How can a small helical protein hold on to a surface that mixes charged groups with exposed greasy patches? This site on a DUF1273 domain-containing protein from Bacillota posed that problem, with arginines and tyrosines set among leucines, glycines and an alanine.

The target's sequence was: MRKTCALTGHRELSPDFDKNTLYDRLEEMIRSGCDRFLCGMAAGFDLAALECLVDLREKYRITLVACVPYLGQERGFPEPEKERYRRLMGMCDEKVILAGRYEAGCLLLRNRYMAVRADVVLAYCERGHGGTAYTVRYAQQHGVPVEFVKFHQKKED

The starting design, a 65-residue minibinder, was: QMSVKEALEQFTAEELQEIVDDAKFQLKSGLLSNREYNQYRAMKRRYELALYYARNPEARRANDQ

Predicted starting complex, target first:
């Protein structure tokens, strides 16, 4: 079964964030039938997930779609994140650009675009407010299932 | 360009909150020209007023624009 997965998550990653856990979760999504991934290209969760998906291309045929709210989205990113953004953008198979410049609501529209075109949303959401929480609720309201990824500190002595 | 009335017609309170939050993030970047900063700040203020009315309908009816 071929499915589209939309990614949504916080721009700031908690100290508990673990890229290996994210990689494994994304591999689970692939094995469950997802072969097309929509990424909002935001700093934080989005770019981390996209890196994992690029690595997973060594094992799986998957399509990576950059869903960009406006041209120049990376302008305010820290410099290492700008380099990461540019590299990963060049590795996406498809690009959707919602606006030519920052406009009111462009990030909202990008999030709605992704949610309604997905068969499932994978969310890193630790708060009941903000853009990620909104996207989760929007997907649920439109009958799109939401699955969560969580990162937990493990006490190993 | 979008008026407060138009914003209230197109967006829920939750959506208006997201628009305001994004504008706040852009204004904190430190990379905006003076022109961009003034434009984004004016936009944020309009959407903050729209958000206020979305959450306080009685105030909206008294001050309909």

Every structure and binding effect described here came from computation, not from measurement. Each mutant was compared with its parent, the best binder up to that point.

At the start, the binder's second helix ran along the target's Tyr102, Ala104, Gly105, Leu107 and Leu108, with glutamates pairing with target Arg112 and Arg137. The following loop and third helix reached the target's Arg75, Tyr102 and Ala104.

The first mutant was Asp22Ala, and computed binding went down sharply. In the parent, this second-helix aspartate rested against the target's Leu107. With alanine, the binder could not be placed reliably, which suggested that a methyl group was a poor substitute for the longer, polar side chain.

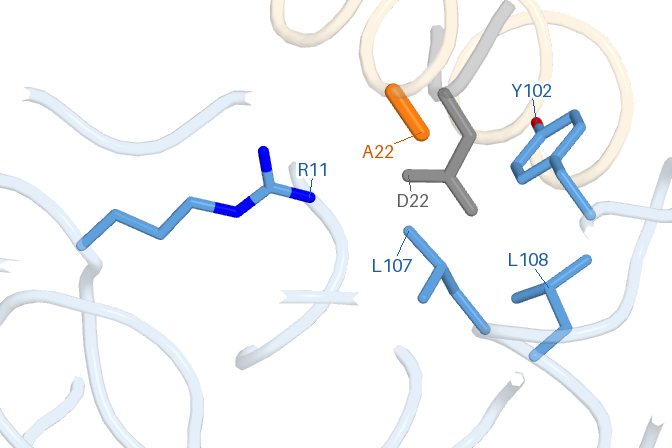
Asp22Ala near target Arg11, Tyr102, Leu107 and Leu108, with the old side chain gray, the new one orange and the target's residues blue. Each close-up shows one of several predicted models, with close polar atoms joined by dashes; the text follows the consensus of the predictions, so the two can differ.

With Ile19Glu, on the same helix, predicted binding also went far down. The isoleucine had covered the target's Ala104 and Gly105, and the mutant had no convincing docked structure. A carboxylate there would presumably give up water without finding a positive partner.

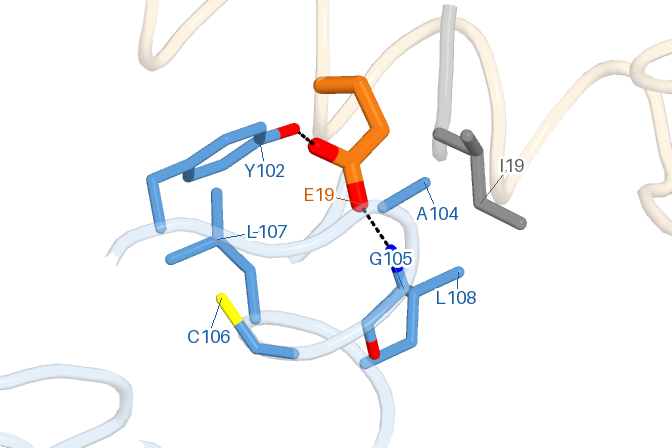
Ile19Glu beside target Tyr102, Ala104, Gly105 and Leu108.

In the third helix, Tyr40Glu sent computed binding down. Glutamate still lay against the target's Tyr102, as tyrosine had, and binder Leu31 gained contact with target Gly76. However, hydrogen bonds to the target's Tyr102, Tyr70 and Arg75 disappeared elsewhere. The ring may have helped seat the surrounding interface.

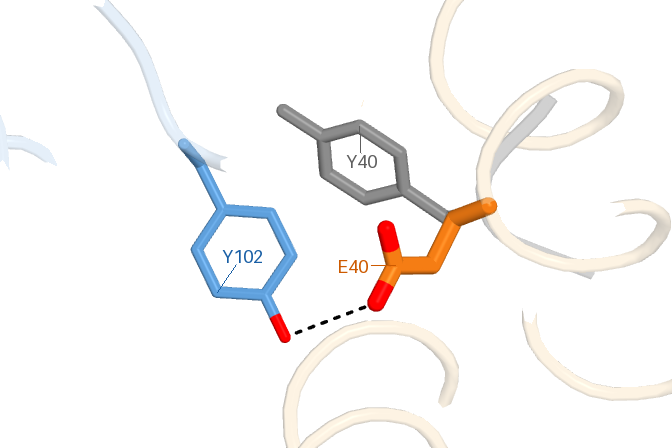
Tyr40Glu next to target Tyr102.

Next came Ile19Val, and modelled binding went down. Valine kept the hydrophobic character but was one carbon shorter, and its fit over the target's Ala104 and Gly105 became uncertain. Being greasy was apparently not sufficient here.

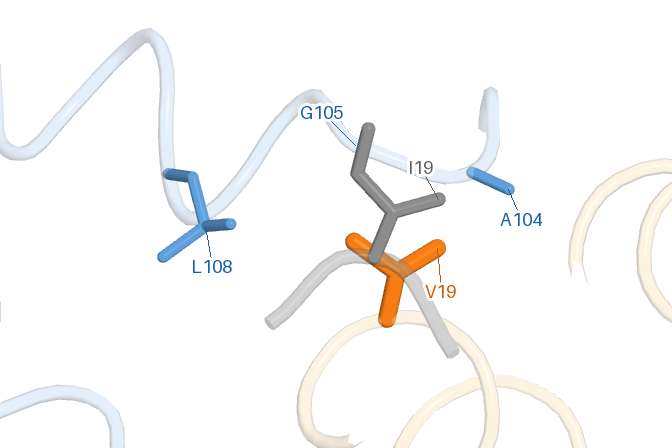
Ile19Val with target Ala104, Gly105 and Leu108.

Ala23Ile brought computed binding up. The second-helix alanine had made a backbone hydrogen bond to the target's Tyr102, whereas isoleucine only grazed Tyr102 and Ala104, and binder Gln26 lost its bond to target Tyr70. Extra nonpolar surface may have helped, but the contacts did not explain the gain. This mutant became the parent.

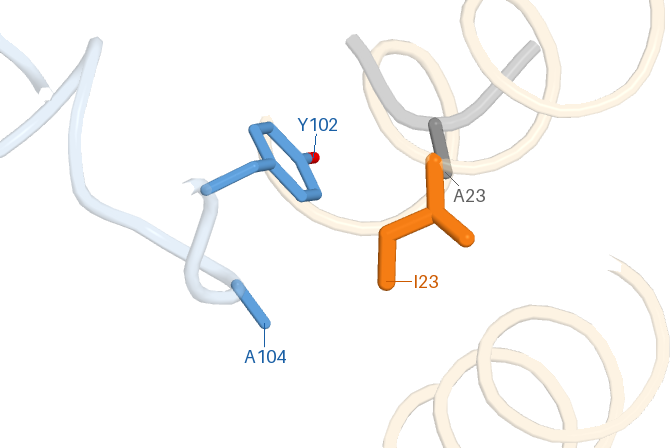
Ala23Ile near target Tyr102 and Ala104.

When Glu15Ile was combined with Leu31Gln, predicted binding went steeply down. Binder Glu15 had formed a salt bridge with the target's Arg112, hydrogen-bonded to Tyr134 and leaned on Leu108. The loop leucine had touched target Arg75 and Gly76. No trustworthy complex emerged. Isoleucine could make neither of the glutamate's polar bonds, though the blame could not be divided between the mutations.

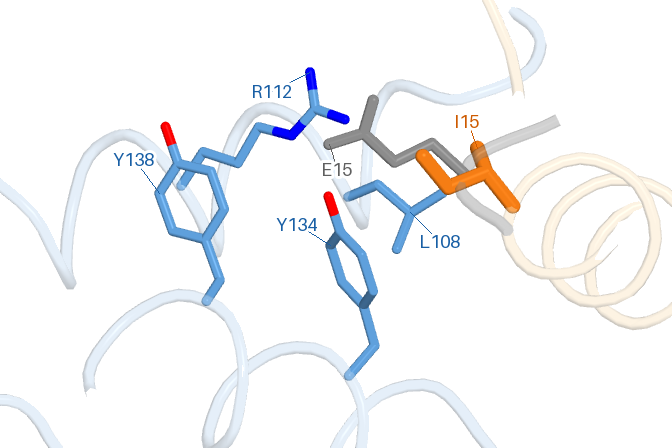
Glu15Ile facing target Leu108, Arg112, Tyr134 and Tyr138.

For Ile19Leu with Gln26Met, computed binding went down a long way. In this parent, Ile19 covered the target's Ala104, Gly105 and Leu108, and Gln26 lay on target Tyr102. The mutant's placement was unresolved. Leucine's different branching or the loss of glutamine's amide could have been responsible.

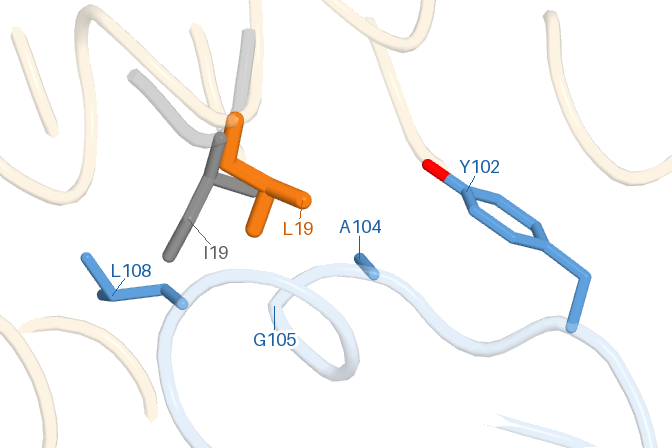
Ile19Leu, laid onto the earlier design's pose, with target Tyr102, Ala104, Gly105 and Leu108.

Gln1Trp and Glu36Trp together took modelled binding far down. The binder's first residue made no lasting target contact in either form. In the third helix, Glu36 had paired with the target's Arg75, while tryptophan merely brushed target Arg101. The lost salt bridge was the likelier cause, although it was not tested alone.

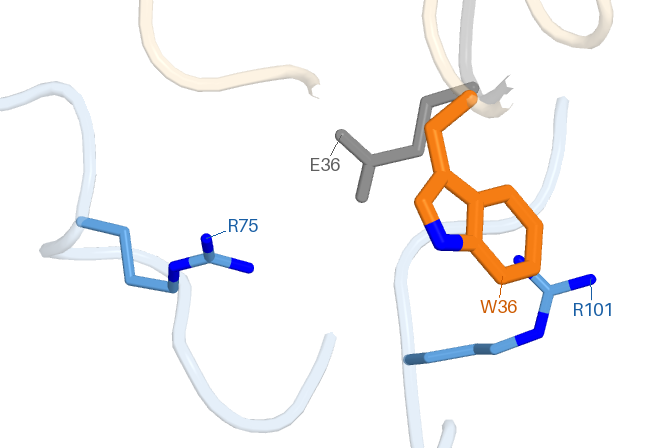
Glu36Trp with target Arg75 and Arg101.

Under Asp22Ser, computed binding went down heavily. In this parent, the aspartate hydrogen-bonded to the target's Tyr102 and nestled against both it and Leu107. Serine kept only the hydrogen bond, and binder Glu14 slipped off target Tyr134. That bond alone seemed unable to replace the aspartate's bulk and charge.

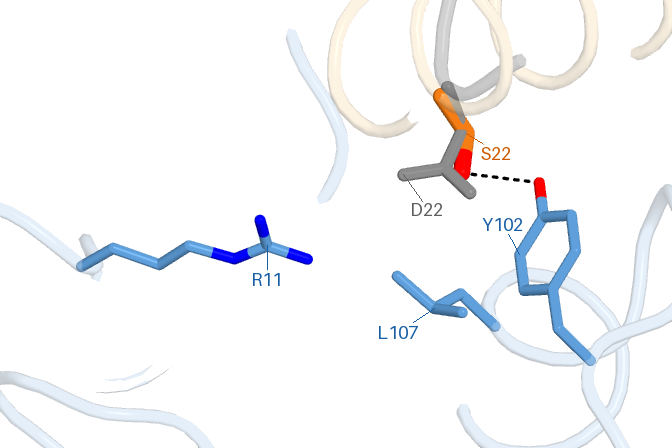
Asp22Ser among target Arg11, Tyr102 and Leu107.

Tyr40Thr moved predicted binding down. Tyrosine had rested on the target's Tyr102, but threonine made no steady contact. Taken with the glutamate mutant, this pointed to a preference for a large ring here.

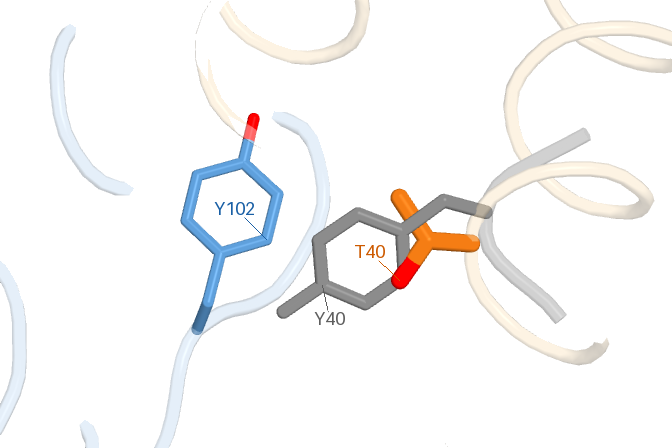
Tyr40Thr beside target Tyr102.

Asp22Ser was then paired with Leu31Phe, and computed binding stayed about level. Serine again kept just its bond to the target's Tyr102, and phenylalanine reproduced the leucine's contacts with target Arg75 and Gly76. Elsewhere, binder Glu18 met target Tyr134, and binder Phe25 met target Arg11. Because serine alone had been so costly in the same parent, Phe31 appeared to compensate, perhaps through those added contacts. Neither mutation was kept.

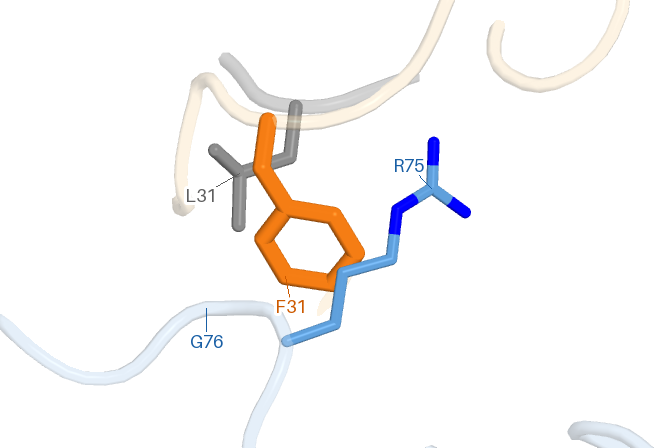
Leu31Phe at target Arg75 and Gly76.

Met43Ile left modelled binding essentially unchanged. The third-helix methionine had spanned the target's Tyr102 and Ala104, while isoleucine only skimmed Ala104. That packing seemed to contribute little, and the parent was retained.

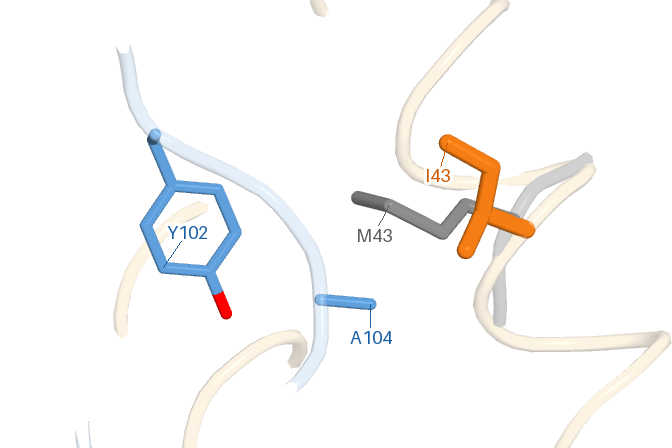
Met43Ile near target Tyr102 and Ala104.

Ile19Glu was tried again, now in the Ile23 parent, and computed binding went sharply down. The isoleucine's cover over the target's Ala104, Gly105 and Leu108 gave way to an indeterminate complex. A charge appeared to suit this patch poorly in either background.

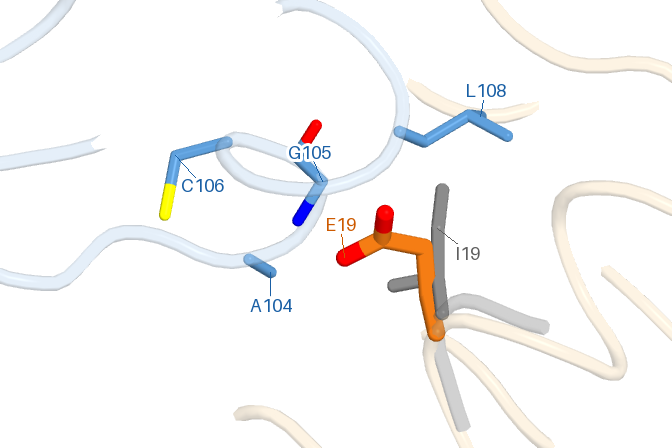
Ile19Glu, laid onto the earlier design's pose, with target Ala104, Gly105, Cys106 and Leu108.

With Leu31Ala, predicted binding went up. Alanine gave up the target's Gly76 but still touched Arg75 and kept the backbone hydrogen bond to it. Meanwhile, binder Asp22 gained a salt bridge to target Arg11, binder Phe25 settled on the same arginine, and binder Gln26 regained its bond to target Tyr70. A smaller loop residue may have let the neighboring helix sit better. This mutant became the parent.

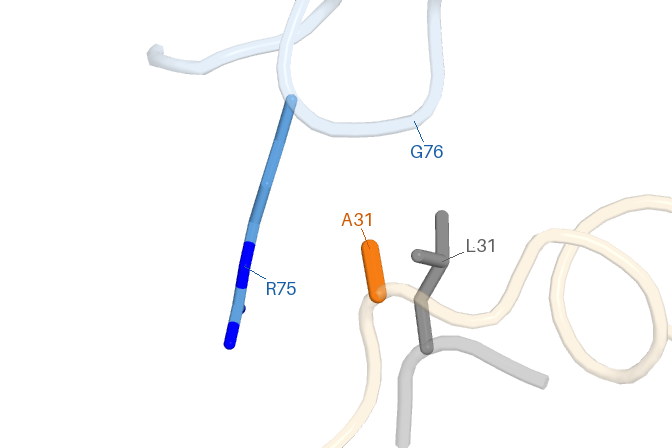
Leu31Ala beside target Arg75 and Gly76.

Met43Val made little difference to computed binding. Valine left the target's Tyr102 and scarcely reached Ala104, which binder Ile23 now contacted. Binder Asp22 lost its links to target Arg11 and Tyr102, and the contacts did not show why this cost so little. Methionine stayed.

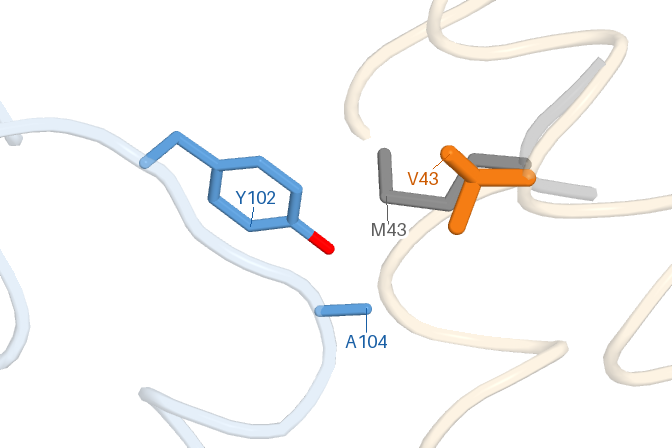
Met43Val with target Tyr102 and Ala104.

Leu32Ala and Tyr40Trp came together, and modelled binding went up. Loop residue 32 only brushed the target's Arg75 before and after, while tryptophan took over the packing on target Tyr102. Binder Ile23 gained a backbone bond to Tyr102, and binder Gln26 and Ser29 came against target Tyr70 and Gly76, respectively. Binder Asp22 and Ala31 lost some packing. The broader ring was a plausible contributor, but neither mutation was isolated, and both passed into the new parent.

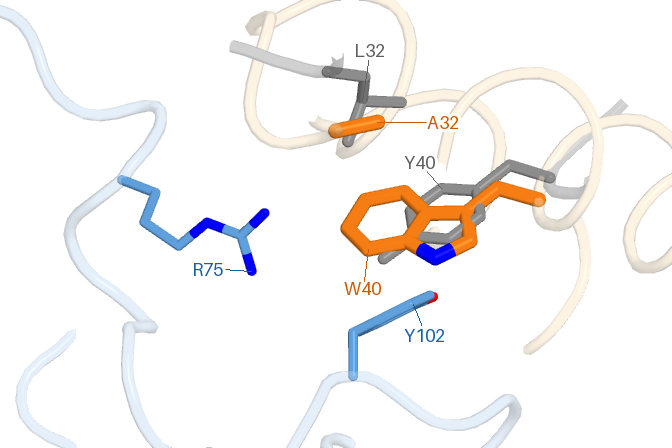
Tyr40Trp and Leu32Ala with target Arg75 and Tyr102.

After Ala31Asp, computed binding went far down. Aspartate touched the target's Arg75 and formed a salt bridge with it, but the backbone hydrogen bond vanished. So did binder Ile23's bond to target Tyr102 and binder Gln26's packing on target Tyr70. The new charge pair seemingly came at the expense of the wider fit.

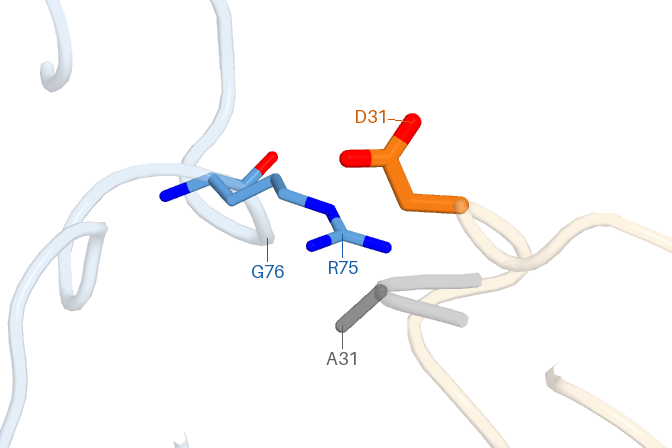
Ala31Asp near target Arg75 and Gly76, with the old binder laid onto the new pose.

Glu15Thr with Ile23Val drove predicted binding steeply down. In the parent, Glu15 engaged the target's Leu108, Arg112 and Tyr134, and Ile23 held target Tyr102. The mutant had no dependable bound arrangement. Threonine lacked glutamate's reach and charge, but the shorter valine could also have mattered.

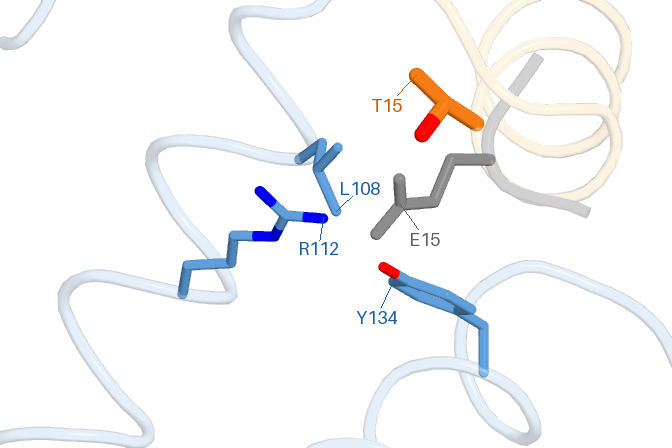
Glu15Thr facing target Leu108, Arg112 and Tyr134.

The best design therefore carried Ala23Ile, Leu31Ala, Leu32Ala and Tyr40Trp. Its computed binding was far above the starting design's, and its interface was predicted with confidence.

Its sequence was: QMSVKEALEQFTAEELQEIVDDIKFQLKSGAASNREYNQWRAMKRRYELALYYARNPEARRANDQ

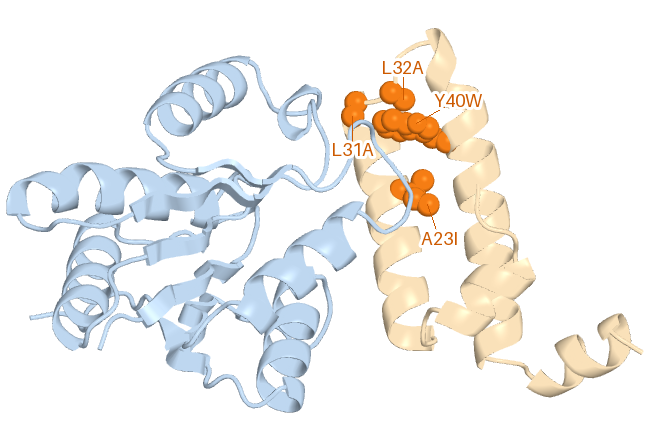
The final complex, with the target pale blue, the binder pale orange and the side chains that differ from the start as orange spheres.

So what did this target want? The predictions favored a nonpolar center, with binder Ile19 over the target's Ala104, Gly105 and Leu108. Around target Tyr102, they favored isoleucine at binder position 23 and a large aromatic at 40, while 43 tolerated other hydrophobic residues.

They also favored acids facing the target's arginines: binder Asp22 at Arg11 and, on evidence from double mutants only, Glu15 at Arg112 and Glu36 at Arg75. In the binder's loop, alanine at 31 did best, with its backbone bonded to target Arg75.

The changes to avoid, by these predictions, were a charged or shorter side chain at 19, loss of the ring at 40, shrinking Asp22 without compensation, and aspartate at 31, even though it made a salt bridge.